The target was the mouse T-cell receptor beta chain V region 3H.25.

Target sequence: SKVIQTPRYLVKGQGQKAKMRCIPEKGHPVVFWYQQNKNNEFKFLINFQNQEVLQQIDMTEKRFSAECPSNSPCSLEIQSSEAGDSALYLCASSLFGTSDYTFGSGTRLLVIGKA

Starting binder sequence: METPYEDLVRLMSGASLSVVREMKRDNRADFREGGDDPDSADTYRNIKEGLDELERKAEESGNFDEEDRRRN

Co-folded model of the target and the binder:
């Protein structure tokens, strides 16, 4: 069993929307999104139980949109990409939110500047 | 200073053909949604140019993954 994230690589220019998707492990109702930056630091962004947001950080609330519909993949969308958004975005799922975490391989976002 | 597409080519130079083609499909979809905006059109074109070069590199070096092999 595994978490499937698409796309594996995503290239956007500054100001473009960047949307990525996650299919959680079957039977896992709790879904997490993290940002791993170039210093290998993990930043929690948002989590869900089923379709409902449980927690999110202020940056996610202001700059991202996210959903986990009942019959489609979960999604995370950056509304206007910035250079600082370049990162590996990880989706994880679990049964109870505290154990049996399964991580996807991530979506690597590269935000390039305007010439 | 590097142009945006030069950064893309440098940073993604090891990408397999299927990965590059996935990125090309995403960029084409973005262009269809927002290509009428002049500020966005240059961005889509710069990304396309970098991805076209990466595609040529992957084809020339035979950098194929399992998905690429299934298509052939």

All structures and binding effects described here were computed, and none was measured.

Trial 1 made the mutation I47M in the binder's third helix, where isoleucine lay against target K12 and I112. It was predicted to weaken binding, so the starting design remained the incumbent. The variant could not be placed reliably on the target, leaving the cause unclear, though flexible methionine may have filled the space less snugly.

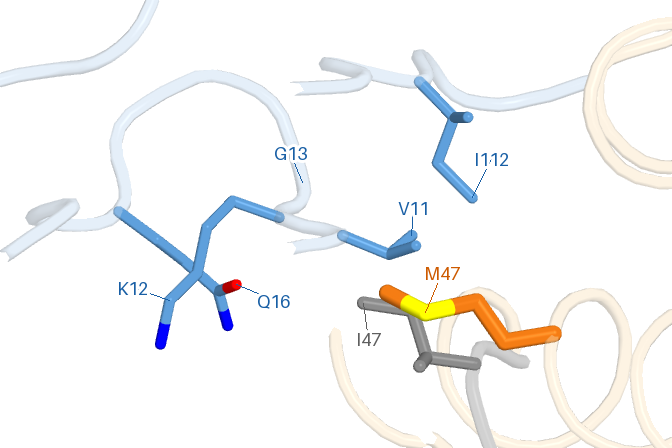
Binder mutation I47M, with the old side chain gray, the new one orange, and target V11, K12, G13, Q16 and I112 blue. Only one of the repeated predictions is pictured each time, with dashes for its possible hydrogen bonds; the discussion ignores those that don't recur across predictions.

Trial 2 tested T43F one helical turn away, where threonine touched target Q16. The predicted effect was positive, and the mutation was kept. Phenylalanine retained Q16 and also reached target K12, G13, I112 and K114. Its broad ring probably covered enough surface to outweigh the contacts lost between binder P4, L11 and I47 and target G113, L110 and K12, respectively.

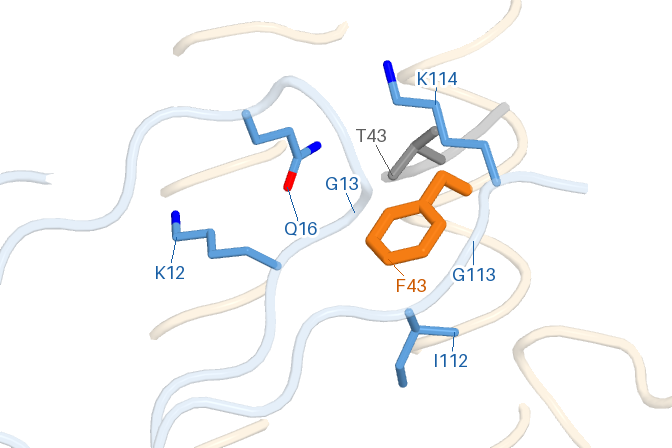
Binder mutation T43F among target K12, G13, Q16, I112, G113 and K114.

In trial 3, F43L replaced the ring that spanned target K12, G13, Q16, I112 and K114. This was predicted to destabilize the complex severely, and F43 stayed. No dependable binding geometry emerged. Leucine is also hydrophobic, which suggests that the ring's size and flat shape mattered beyond its nonpolar character.

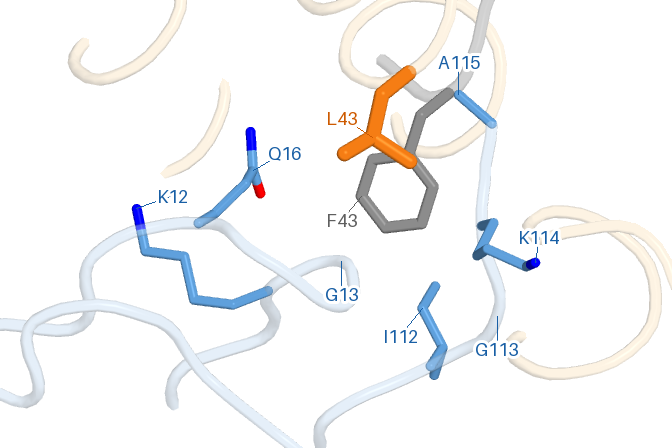
Binder mutation F43L beside target K12, G13, Q16 and I112 through A115.

Trial 4 combined M12D, V19T and G34N. Binder M12 rested against target Y9 and L110, binder V19 touched the same tyrosine, and binder G34 had no consistent partner. The predicted effect was strongly negative, and the set was dropped. The variant's placement was uncertain. A charged aspartate against nonpolar side chains was a plausible cause, but M12D was never tested alone.

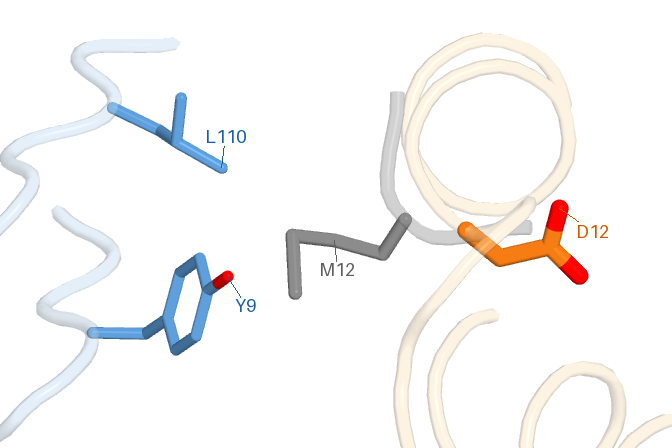
Binder mutation M12D near target Y9 and L110, with the variant overlaid on the earlier design's pose.

Trial 5 changed only the methionine next to target Y9 and L110, through M12I. Binding was predicted to weaken greatly, so M12 was retained. Again there was no trustworthy arrangement to inspect. Isoleucine branches close to the backbone and may have lacked the reach and flexibility of methionine.

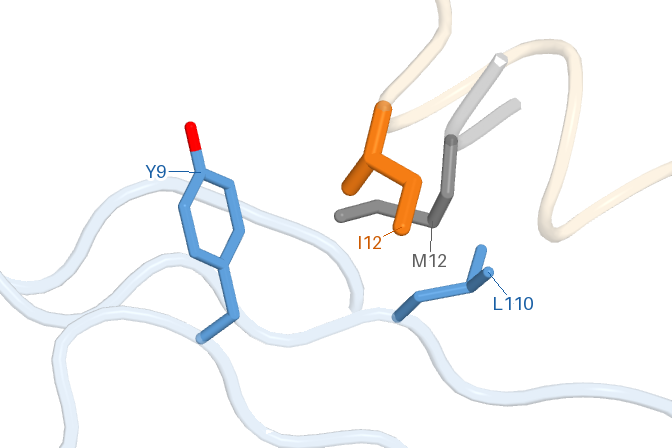
Binder mutation M12I with target Y9 and L110.

Trial 6 introduced S40D in the third helix, where serine only grazed target K114. It was predicted to stabilize the complex substantially, and the variant became the incumbent. Aspartate lay against K114, formed a salt bridge with it and hydrogen-bonded to target Q16, a polar pairing that likely explained the gain. Elsewhere, binder E22 gained contact with target R8 and Y9, and binder D26 with target P7, while binder M12 and M23 lost target Y9 and V11, respectively.

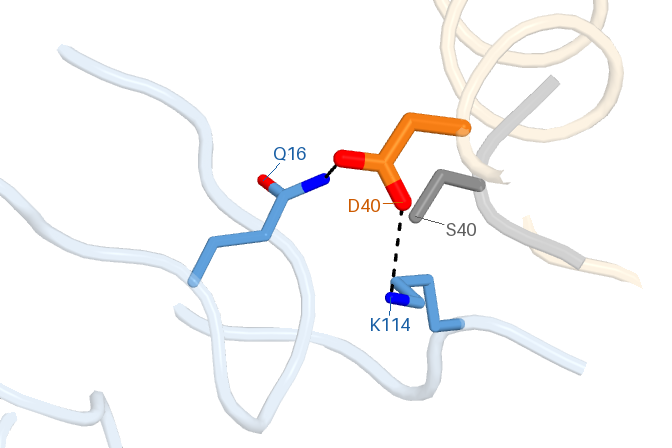
Binder mutation S40D with target Q16 and K114.

Trial 7 made D26S in the second helix. The aspartate touched target P7 and hydrogen-bonded to the backbone of target R8 and Y9. The predicted effect was negative, and D26 stayed. Serine touched Y9 and kept the bond to its backbone but lost P7 and R8, perhaps because it was too short to span that stretch.

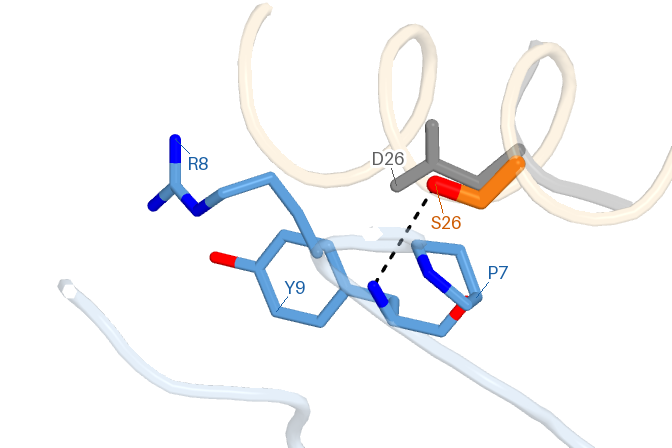
Binder mutation D26S alongside target P7, R8 and Y9.

The mutation in trial 8, N27I, replaced an asparagine that hydrogen-bonded to the backbone of target Y9 and V11. It was predicted to weaken binding sharply and was not kept. Isoleucine touched V11, but the binder shifted: its P4 lost target K114 and A115, and its F43 also lost K114. An amide can both donate and accept hydrogen bonds along a strand, so a hydrocarbon probably left those backbone groups without partners.

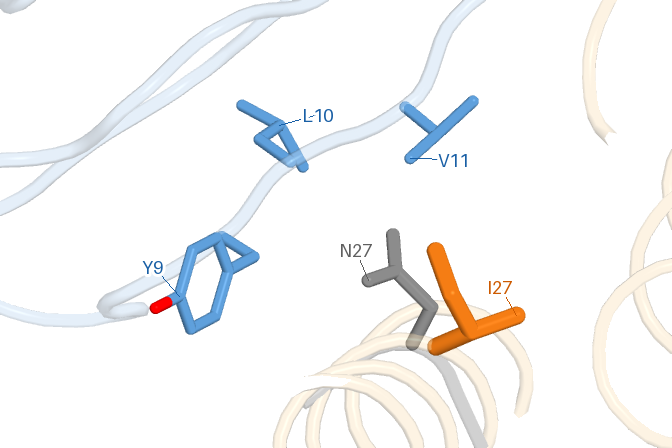
Binder mutation N27I alongside target Y9, L10 and V11.

Trial 9 tested D7S in the first helix, where aspartate sat against target I112. The mutation was predicted to strengthen binding and joined the incumbent. Serine still touched I112, and binder L11 regained contact with target L110. A small, neutral side chain may have been easier to accommodate than a charge beside this nonpolar surface.

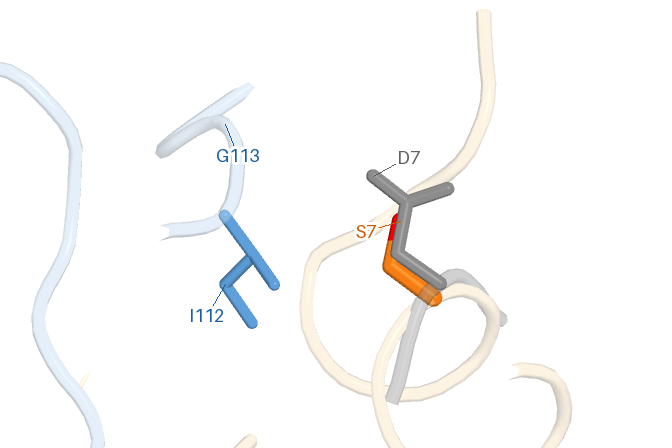
Binder mutation D7S near target I112 and G113.

Trial 10 brought together V19I, D26N and K57E. Binder V19 touched target Y9, binder D26 engaged target P7 and the R8 and Y9 backbone, and binder K57 made no lasting contact. Together they were predicted to destabilize the complex, and the incumbent stood. I19 kept the tyrosine contact, E57 found no partner, and N26 held only the Y9 backbone bond. The resemblance to D26S pointed toward position 26, although the mutations were not separated.

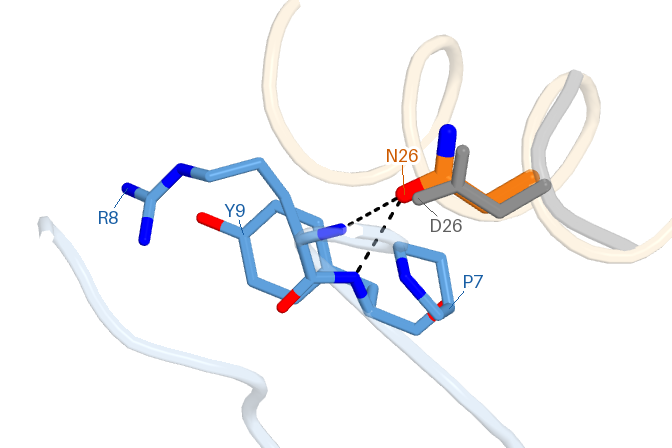
Binder mutation D26N with target P7, R8 and Y9.

Trial 11 tested V19T alone, at the valine beside target Y9. Predicted binding was essentially unchanged, and the incumbent kept its valine. Threonine, similar in shape, made the same contact. This suggested that V19T by itself had not caused the loss in trial 4.

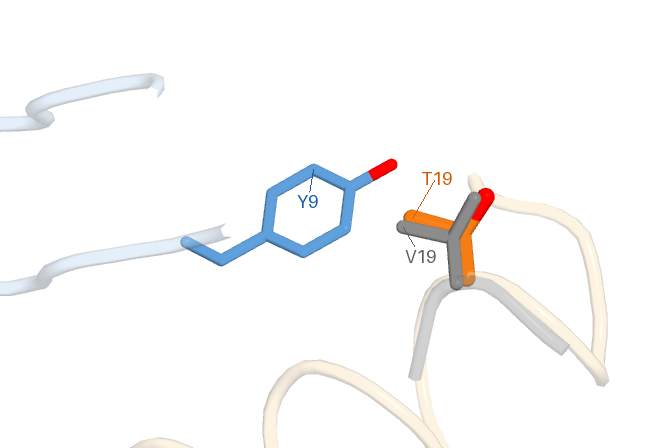
Binder mutation V19T next to target Y9.

Trial 12 combined D26I, F43W and Y44R. In the incumbent, D26 engaged target P7 through Y9, F43 covered the patch around target G13 and I112, and Y44 hydrogen-bonded to target K12. A large negative effect was predicted, and all were discarded. I26 touched P7 and Y9 without backbone bonds, W43 kept the phenylalanine's partners, and R44 had no persistent contact. Binder D40 also lost its bond to target Q16, and binder I47 lost target V11. The missing hydrogen bonds offered a likely explanation, but no single mutation could be blamed.

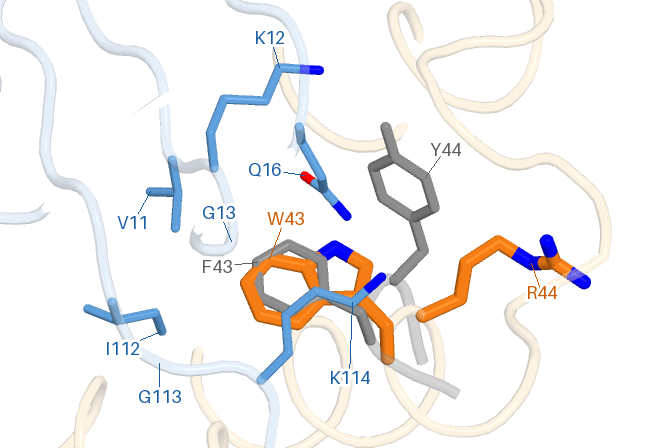
Binder mutations F43W and Y44R with target V11, K12, G13, Q16, I112, G113 and K114.

In trial 13, E2F altered a loop residue that only brushed target A115. The predicted effect was about neutral, and the mutation was not adopted. Phenylalanine stayed just as peripheral, probably burying too little surface to matter, although binder Y44 picked up contact with target Q16.

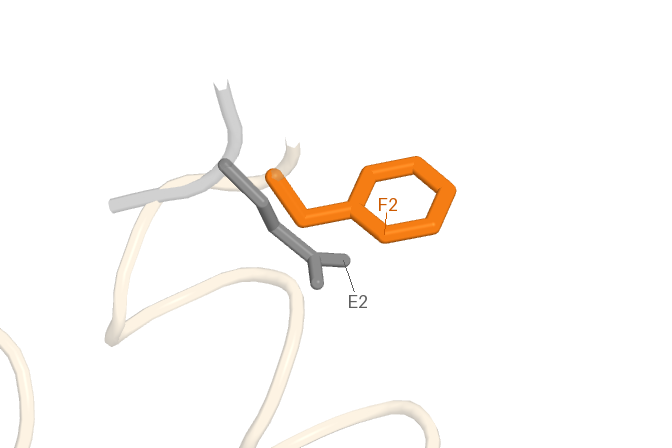
Binder mutation E2F, with no target residue near enough to be drawn.

Trial 14 grouped V19T, G34N and D36G. Binder V19 touched target Y9, while binder G34 and the loop residue D36 had no regular partners. The combination was predicted to stabilize the complex and became the incumbent. T19 kept the tyrosine contact, N34 came just within reach of target K12, and G36 stayed off the interface. These contacts did not explain the gain. Since V19T alone was neutral, it may have come from the other mutations or from the combination.

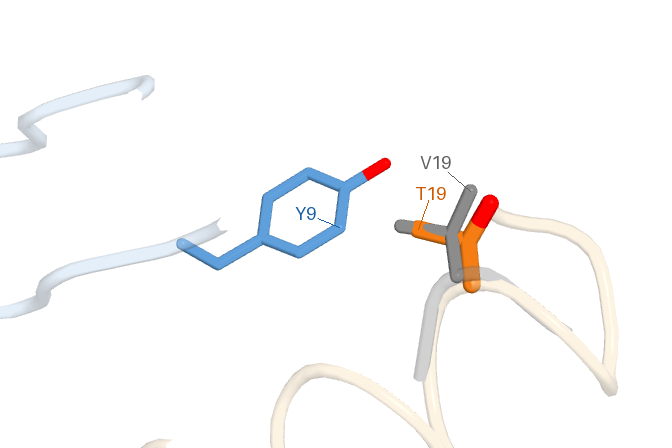
Binder mutation V19T beside target Y9.

Trial 15 made D30L, replacing an aspartate that touched target L10 and formed a salt bridge with target K12. It was predicted to destabilize the complex greatly, so D30 stayed. Leucine only skimmed target V11 and K12, and the salt bridge between binder E33 and target R21 also disappeared. Binder S7 lost target I112, and binder L8 moved from target V11 to I112. Binder N27 regained bonds to the target Y9 and V11 backbone, which apparently could not make up for the lost charge pairs.

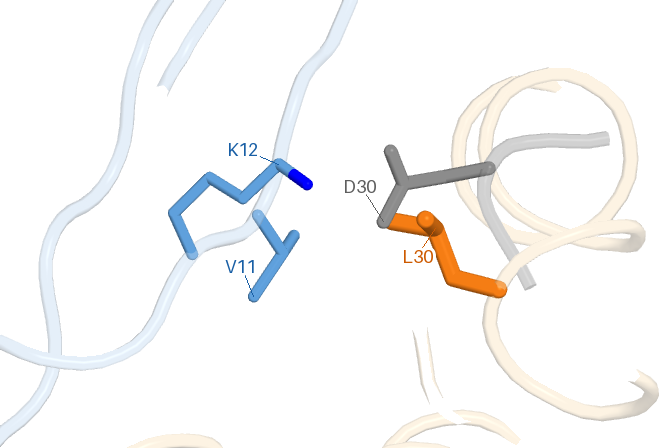
Binder mutation D30L near target V11 and K12, with the old binder overlaid on the new pose.

Trial 16 tested E67A in the fourth helix, at a glutamate with no sustained target contact. Predicted binding stayed about level, and the incumbent was unchanged. Alanine made no lasting contact either, consistent with a position outside the interface.

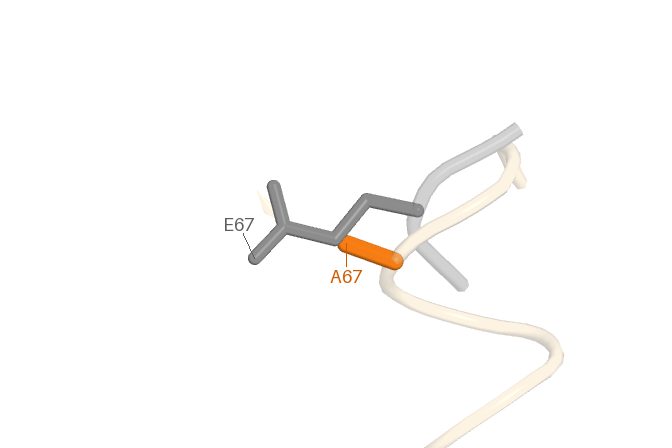
Binder mutation E67A, with no target residue close enough to be shown.

The best design in the series was that of trial 14, carrying D7S, V19T, G34N, D36G, S40D and T43F. Together these were predicted to strengthen binding greatly over the start, and the interface was modelled with confidence.

Final binder sequence: METPYESLVRLMSGASLSTVREMKRDNRADFRENGGDPDDADFYRNIKEGLDELERKAEESGNFDEEDRRRN

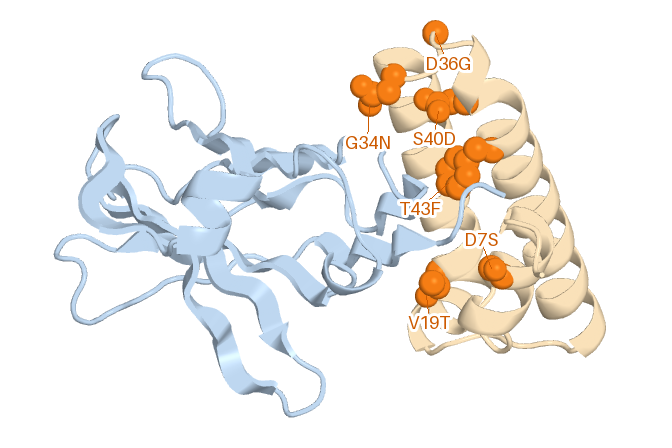
The whole final complex, with the target pale blue, the binder pale orange and the side chains that differ from the start as orange spheres.

Against this target, the predictions favored nonpolar coverage combined with well-placed polar groups. On the binder's third helix, that meant phenylalanine at 43 over target V11 to G13, Q16, I112 and K114, aspartate at 40 pairing with target Q16 and K114, and isoleucine at 47, with Y44 supplying a hydrogen bond to target K12. On the second helix, they favored aspartate at 26 for the target R8 and Y9 backbone, aspartate at 30 for target K12, and asparagine at 27, although its backbone bonds were not a steady feature of the final model. Binder E22 and E33 added salt bridges to target R8 and R21, and either valine or threonine at 19 suited target Y9. On the first helix, serine was preferred at 7 beside target I112, and methionine at 12 beside target L110.

The predictions argued against branched hydrocarbons at binder positions 12, 27, 30 and 43, methionine at 47, and giving up the aspartate at 26. The mutations tried at the outlying positions 2 and 67 offered no predicted benefit.